# Fitting a nanobody to a Limnothrix hydrolase

How does a binder cover greasy side chains while satisfying the polar groups beside them? That is the problem at this site on 1,4-dihydroxy-2-naphthoyl-CoA hydrolase from an unclassified Limnothrix. Helices present methionine, alanine, valine and leucine, while nearby strands offer aromatic rings, charge and backbone groups available for hydrogen bonding.

The target sequence: MAFTYHRTVRFGETDAAGVMYFSRLLEWAHEVYETSLMASGVNAKHFFSRSQPWVMPIVETGAKFFQPMSCGDRLEIVMRVYAIQESEFRCEYEFFFEGSQRDFHTAQAFTRHVCIDQETRKRREIPPELAVWLKLFEEPQPQI

The starting nanobody (VHH): EVQLVESGGGLVQAGGSLRLSCVASGISSSLKDAAWYRQPPGNERDWVATIYDGKIYYADSVKGRFTVSRDNAKNTLYLQMNSLEPEDTATYYCWDIDRNIWGQGTLVTVSS

The predicted pose of the binder on its target:
């Protein structure tokens, strides 16, 4: 099922035109990802450390922008996880003004994550540390 | 503003039990998706349990000994801790996941 997160656009996240600077969207998406990991019991300090036998690089990301977001706007961010294969998952993010209808998002983003062995750099199975996270937030992939 | 207040901590002998409470107060005080974390003295916060969309998950170290429950009438989240061990000594924190706010914690001390 989806993970829902709330945040407010900060002044320092806006550009000279007074709207969210585009790259901030991916920072917010990653904040949602990190928070969802904590909600499933993942220790972020250890999960993102070099002490693990694996790493989880983001190998692809993208965004679409539909409505400007300004300082003080309250956002609701919805993350969905799709397990692509044993070594790979995709996170999809939808951004809404808080209290708006869910069919009117302000932006969308995604990240594609691949689990690799830290030493060999070969693909490997998603680690068991993510088992609870996947049980909570994984969605079945849409049928074609 | 929403504030979380944990209570029910104290000193207990090994093998004993305690029940912790987390009460949300303020405007729209519903505590829905939440977690328990604990911080042993001199250590990082460790995950204890999460309730999210009605599903409950526990850390392996507490599974079978600790139980999360919720009283919707009182807007209160509980952590029932049984068969306590000295390793359970920590400050226990309630986390409102939806609002991303933490309580100030309640200390649990388990003596040998």
């Amino acid at each position: 099922m989806a993970f829902t997160y709330h945040r407010t656009v900060r002044f320092g996240e806006t550009d000279a035109a007074g709207v969210m600077y585009f790259s901030r969207l991916l920072e917010w998406a990653h904040e949602v990802y990190e928070t969802s990991l904590m909600a499933s019991g993942v220790n972020a300090k250890h999960f993102f450390s070099r002490s693990q036998p694996w790493v989880m690089p983001i190998v692809e990301t993208g965004a679409k922008f539909f409505q400007p977001m300004s300082c003080g706007d309250r956002l609701e961010i919805v993350m969905r996880v799709y397990a692509i294969q044993e070594s790979e998952f995709r996170c999809e993010y939808e951004f809404f003004f808080e209290g708006s209808q869910r069919d009117f998002h302000t932006a969308q983003a995604f990240t594609r994550h691949v689990c690799i062995d830290q030493e060999t750099r070969k693909r490997r199975e998603i680690p068991p540390e993510l088992a609870v996270w996947l049980k909570l937030f994984e969605e079945p992939q849409p049928q074609i | 503003e929403v504030q979380l207040v944990e209570s029910g901590g104290g000193l207990v002998q090994a093998g004993g039990s305690l029940r912790l409470s987390c009460v949300a107060s303020g405007i729209s005080s519903s505590l829905k998706d939440a977690a328990w974390y604990r911080q042993p003295p001199g250590n990082e916060r460790d995950w204890v349990a999460t309730i999210y969309d009605g599903k409950i998950y526990y850390a392996d170290s507490v599974k079978g000994r600790f139980t999360v429950s919720r009283d919707n009438a009182k807007n209160t989240l509980y952590l029932q801790m049984n068969s306590l061990e000295p390793e359970d000594t920590a400050t226990y924190y309630c986390w409102d996941i939806d609002r991303n706010i933490w309580g100030q914690g309640t200390l649990v001390t388990v003596s040998s």

Residues are numbered sequentially along each chain, not by an antibody scheme. All structures and outcomes here come from structure prediction, with no binding measurements behind them.

The nanobody meets the target through its CDR2 and CDR3 loops and part of its framework. Each mutant is made from the template, the best nanobody so far.

1. Thr50 to Leu with Asp53 to Gly ranks far lower than the starting design. Thr50 rests against target Ala39 and hydrogen-bonds to its backbone, while Asp53 touches target Met1. The mutant cannot be placed reliably. Leucine's lack of a hydroxyl may matter, but the substitutions are not tested separately here.

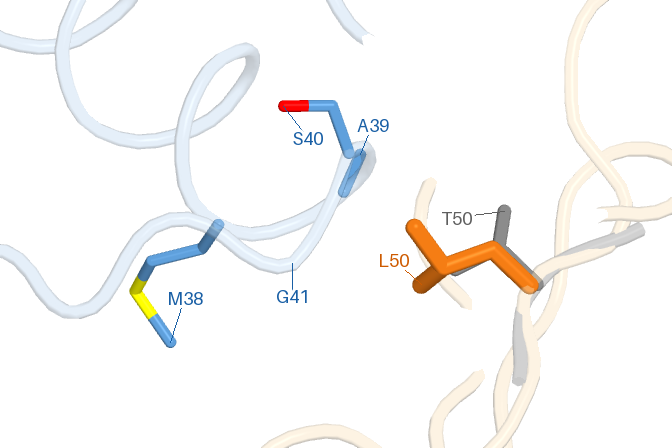
Thr50 to Leu, overlaid on the template's pose, with the old side chain gray, the new one orange and target Met38 through Gly41 blue. These views use one predicted model apiece and draw its polar contacts as dashes; the text counts only contacts that most of the models share.

2. Asp98 to Arg is expected to make a stronger binder and becomes the template. The backbone hydrogen bond to target His6 persists, and arginine also lies against target Thr4. Its longer side chain probably adds useful packing along this strand.

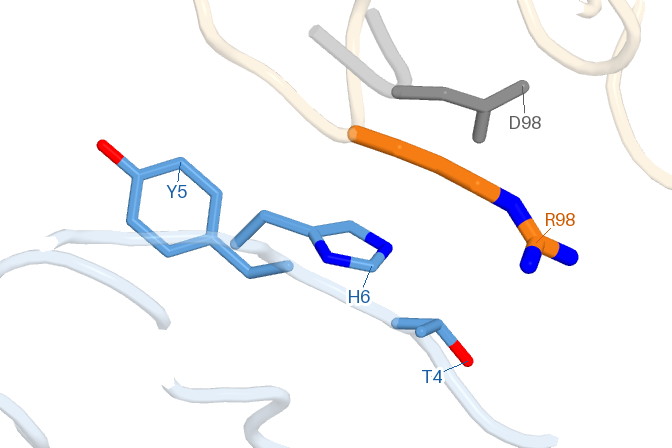
Asp98 to Arg beside target Thr4, Tyr5 and His6.

3. Asn100 to Met ranks far lower. Asparagine touches and hydrogen-bonds to target Tyr5, whereas the mutant has no dependable docking position. This spot may suit a short polar side chain better than a long greasy one.

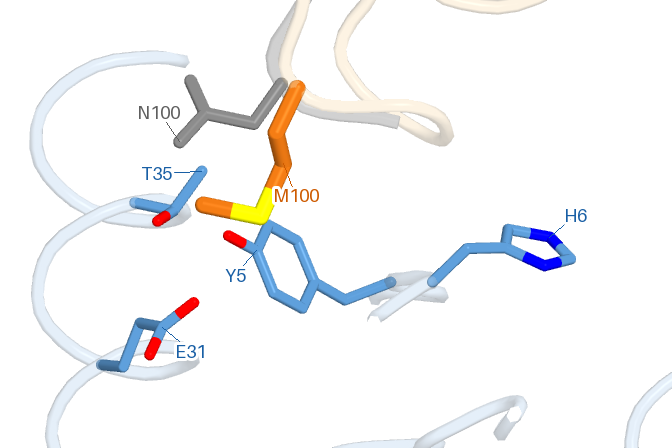
Asn100 to Met, overlaid on the template's pose, near target Tyr5, His6, Glu31 and Thr35.

4. Tyr57 to Ala ranks about level, so the template stays. Tyrosine covers target Val132, Lys135 and Leu136, while alanine only grazes Val132. Binder Lys55 gains a hydrogen bond to the backbone of target Lys135, perhaps offsetting the lost packing.

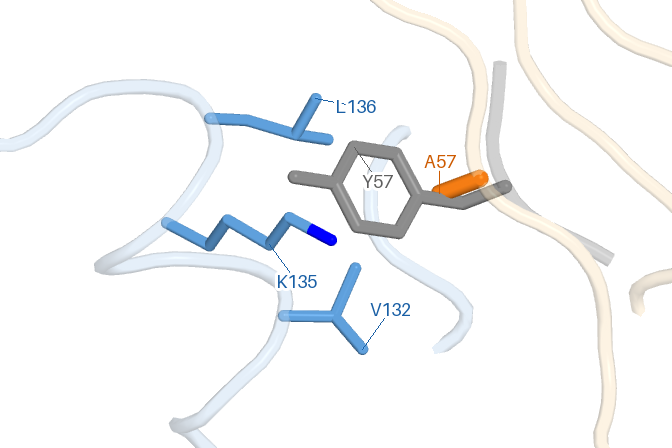
Tyr57 to Ala beside target Val132, Lys135 and Leu136.

5. Gly54 to Ser with Tyr57 to Val ranks higher, and both are carried forward. Position 54 has no lasting target contact either way. Valine keeps the packing against target Val132 and Leu136, and binder Lys55 again bonds to the target backbone. A compact hydrophobic residue may allow both interactions, although serine could also contribute.

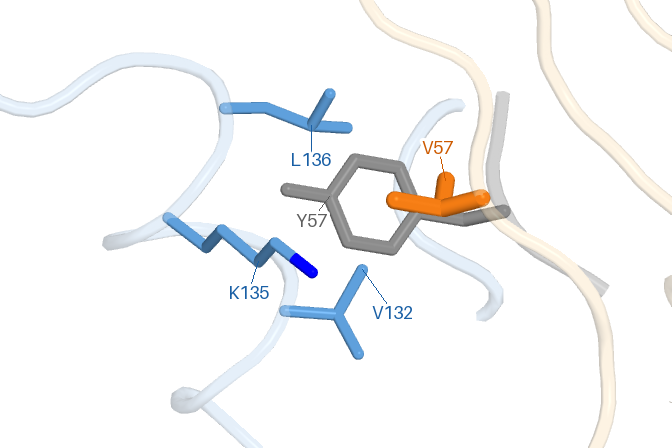
Tyr57 to Val beside target Val132, Lys135 and Leu136.

6. With Tyr52 to Pro and Ile97 to Leu, a weaker binder is expected. Tyrosine contacts target Met1, Phe3 and Phe137 and hydrogen-bonds to the backbone of Thr4; proline reaches only Met1 and Leu136. Leucine keeps isoleucine's contacts with target Phe3 and Ala39. Binder Lys55 loses packing, and binder Arg99 loses its salt bridge to target Glu98, suggesting a wider disturbance.

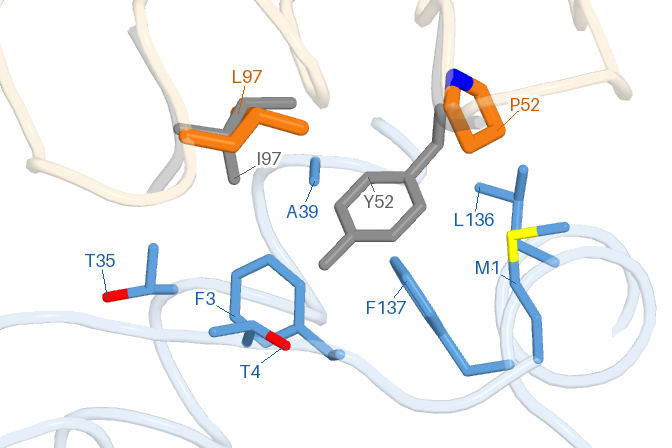
Tyr52 to Pro and Ile97 to Leu among target Met1, Phe3, Ala39, Leu136 and Phe137.

7. Tyr52 to Trp plus Val57 to Phe ranks lower. Both rings retain the old packing partners, but the hydrogen bond to target Thr4 disappears, and binder Lys55 loses its hold on target Lys135 and Leu136. Binder Arg99 also ends up near the like-charged target Arg74. The added bulk may shift the fit.

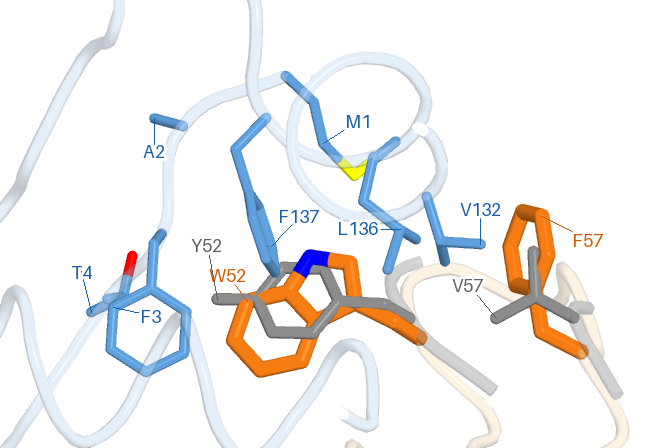
Tyr52 to Trp and Val57 to Phe among target Met1, Phe3, Val132, Leu136 and Phe137.

8. Combining Tyr52 to Leu with Ile97 to Arg is expected to give a much weaker binder. No trustworthy complex emerges. Isoleucine sits against the nonpolar target residues Phe3 and Ala39, plausibly a poor home for a long, charged side chain, though position 52 changes too.

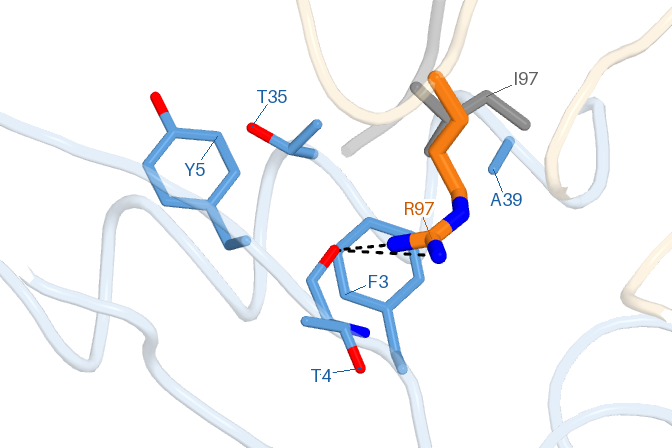
Ile97 to Arg near target Phe3, Tyr5, Thr35 and Ala39.

9. The mutant carrying Val57 to Thr and Arg99 to His ranks lower. Threonine still meets target Val132 and Leu136, but brings a hydroxyl to a greasy patch. Histidine stays against target His6 without arginine's salt bridge to target Glu98. Either substitution could be responsible.

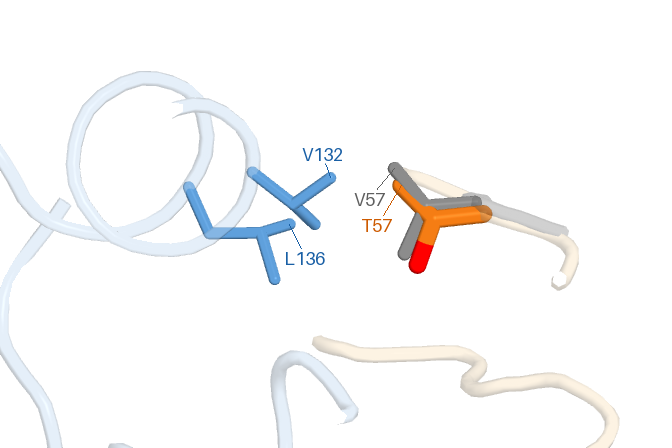
Val57 to Thr beside target Val132 and Leu136.

10. Thr50 to Arg with Asn100 to Glu ranks far lower. The template's short side chains lie against target Ala39 and Tyr5 respectively, and the mutant's placement is uncertain. Both replacements are longer and charged, and either may be hard to accommodate.

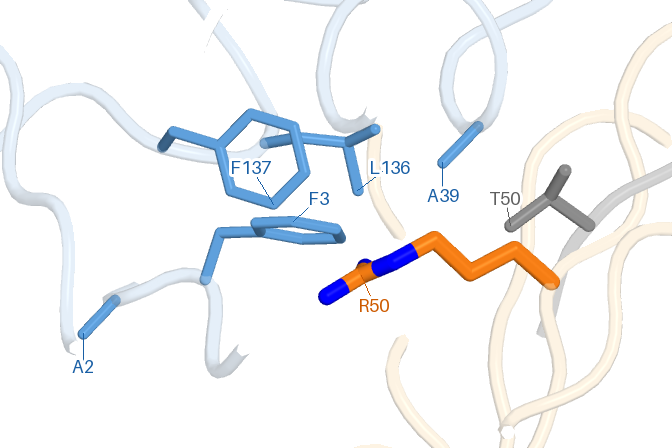
Thr50 to Arg near target Phe3, Ala39, Leu136 and Phe137.

11. Trp95 to Asn is expected to produce a much weaker binder. Tryptophan spreads across target Thr35, Met38 and Ala39, whereas asparagine makes no consistent contact. A new hydrogen bond from binder Tyr52 to the backbone of target Ala2 does not compensate. This single substitution suggests that the broad ring anchors the nanobody on the helix.

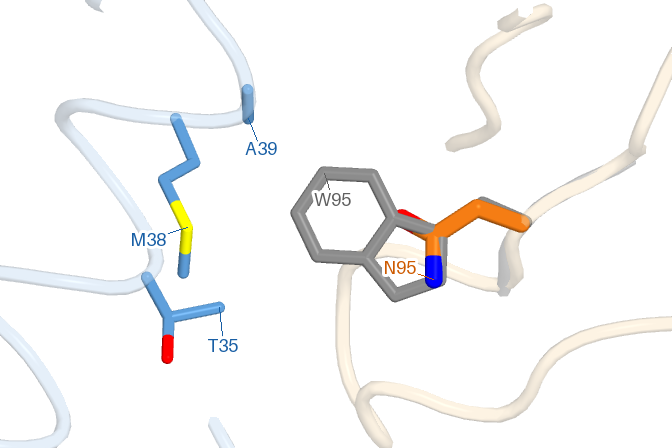
Trp95 to Asn beside target Thr35, Met38 and Ala39.

12. Tyr52 to Gly with Ile97 to Thr leaves the ranking about unchanged and is not kept. Glycine merely brushes target Met1, and threonine keeps target Phe3 but loses Ala39. Binder Trp47 gains contact with target Val132, while binder Asp53 and Arg99 lose contacts. These changes do not explain why so much loss is tolerated.

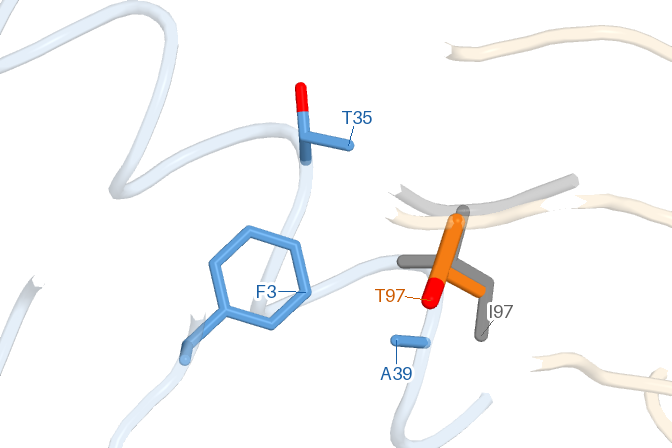
Ile97 to Thr near target Phe3, Thr35 and Ala39.

13. Trp95 to Val plus Ile97 to Asn ranks far lower. Valine loses tryptophan's hold on the helix, and asparagine keeps target Ala39 but not Phe3. Binder Tyr52 moves its hydrogen bond from target Thr4 to Ala2. Given mutant 11, losing the large ring could be explanation enough.

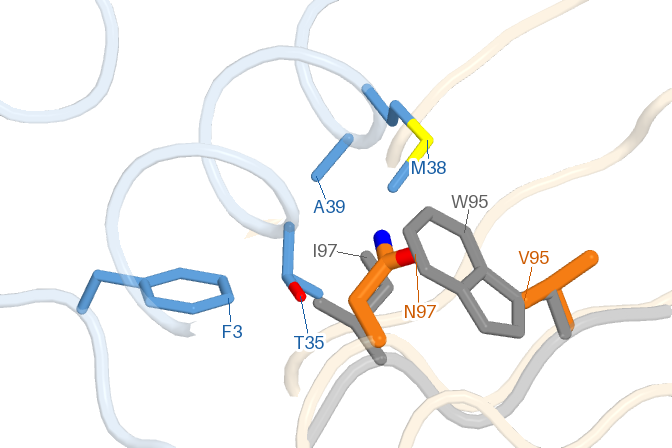
Trp95 to Val and Ile97 to Asn near target Phe3, Thr35, Met38 and Ala39.

14. Tyr52 to Leu with Asn100 to Asp ranks on a par with the template, which stays. Leucine contacts target Met1, Leu136 and Phe137, and aspartate, similar in size to asparagine, remains against target Tyr5. Binder Lys55 and Arg99 lose some contact. Tolerance of leucine here points to arginine at 97 as the likelier problem in mutant 8.

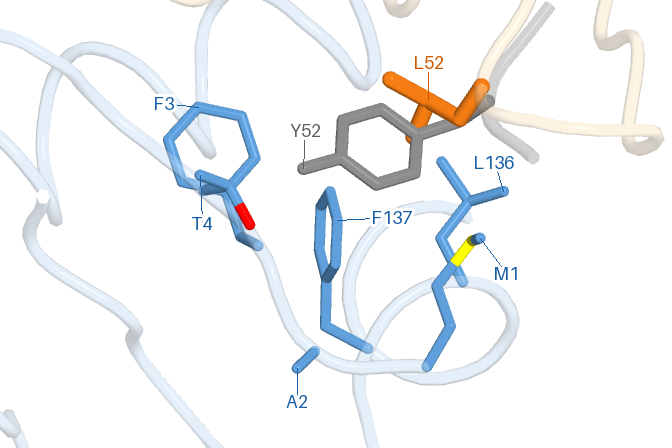
Tyr52 to Leu among target Met1, Phe3, Leu136 and Phe137.

15. From Tyr52 to Thr with Trp95 to Phe, a much weaker binder is expected. Threonine touches only target Met1 and phenylalanine only target Met38, with other contacts rearranging around them. Since position 52 can tolerate even glycine, the smaller ring at 95 is the likelier cause.

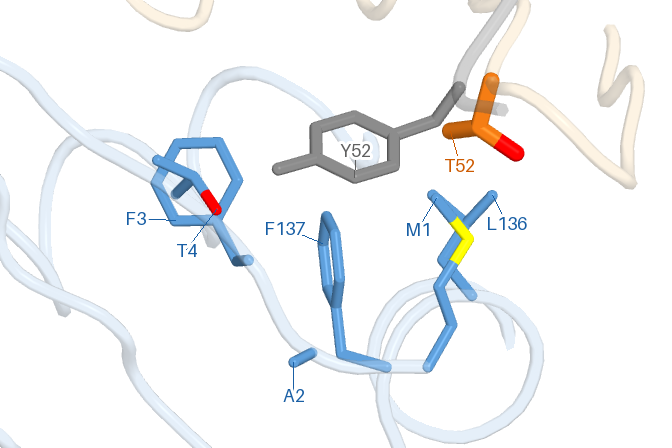
Tyr52 to Thr among target Met1, Phe3, Thr4 and Phe137.

16. Leu31 to Glu ranks about the same and is not carried forward. Neither side chain at this CDR1 position engages the target consistently, which probably explains why the added charge matters so little.

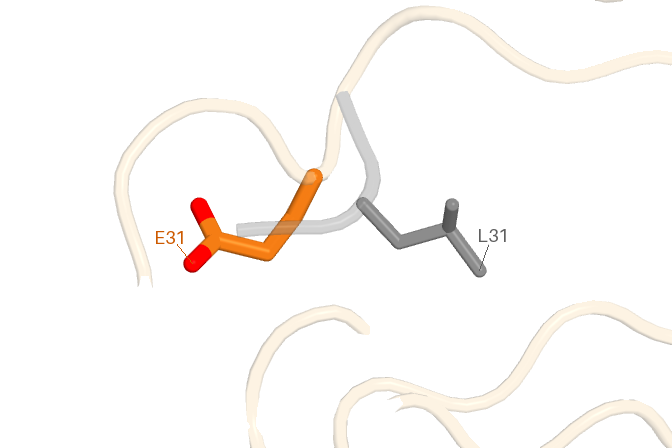
Leu31 to Glu, with no target residue close enough to draw.

17. Asp53 to Gly with Arg99 to Glu ranks higher and becomes the template. Glycine retains only a glancing contact with target Met1. Glutamate stays against target His6, adds a hydrogen bond to it, and trades the salt bridge with target Glu98 for one with target Arg74. These gains may outweigh repulsion from Glu98, although glycine's share is unknown.

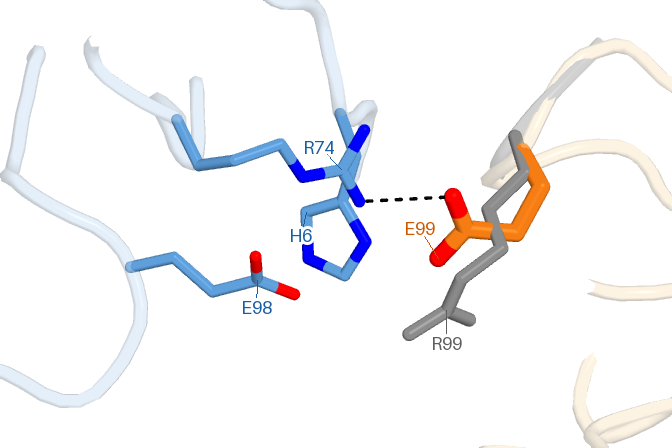
Arg99 to Glu near target His6, Arg74 and Glu98.

Mutant 17 is the best design overall. It carries Asp53 to Gly, Gly54 to Ser, Tyr57 to Val, Asp98 to Arg and Arg99 to Glu, ranks far higher than the start, and has a confidently predicted interface.

Its sequence: EVQLVESGGGLVQAGGSLRLSCVASGISSSLKDAAWYRQPPGNERDWVATIYGSKIVYADSVKGRFTVSRDNAKNTLYLQMNSLEPEDTATYYCWDIRENIWGQGTLVTVSS

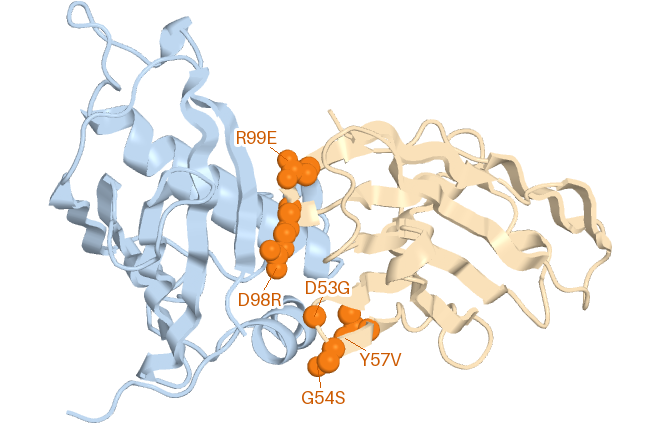
The final complex, with the target pale blue, the binder pale orange and side chains that differ from the start as orange spheres.

Against this target, the predictions favor tryptophan at binder position 95, spanning target Thr35, Met38 and Ala39. Around it, binder Tyr37, Trp47, Thr50 and Trp102 hold the target stretch from Met38 to Gly41, and binder Ile97 bridges target Phe3 and Ala39. At 57, compact, hydrophobic valine appears to suit target Val132 and Leu136 while letting binder Lys55 reach the backbone nearby.

Along the target's first strand, the favored binder residues are Arg98 for packing, Glu99 to engage target His6 and Arg74, and a short polar side chain at 100. Binder Tyr52 makes extensive contact yet is replaceable in some combinations.

The predictions argue most clearly against shrinking binder Trp95 or placing methionine at 100. Less certainly, because the evidence comes from paired substitutions, they discourage larger residues at 50, arginine at 97, proline at 52, and enlarging 52 and 57 together.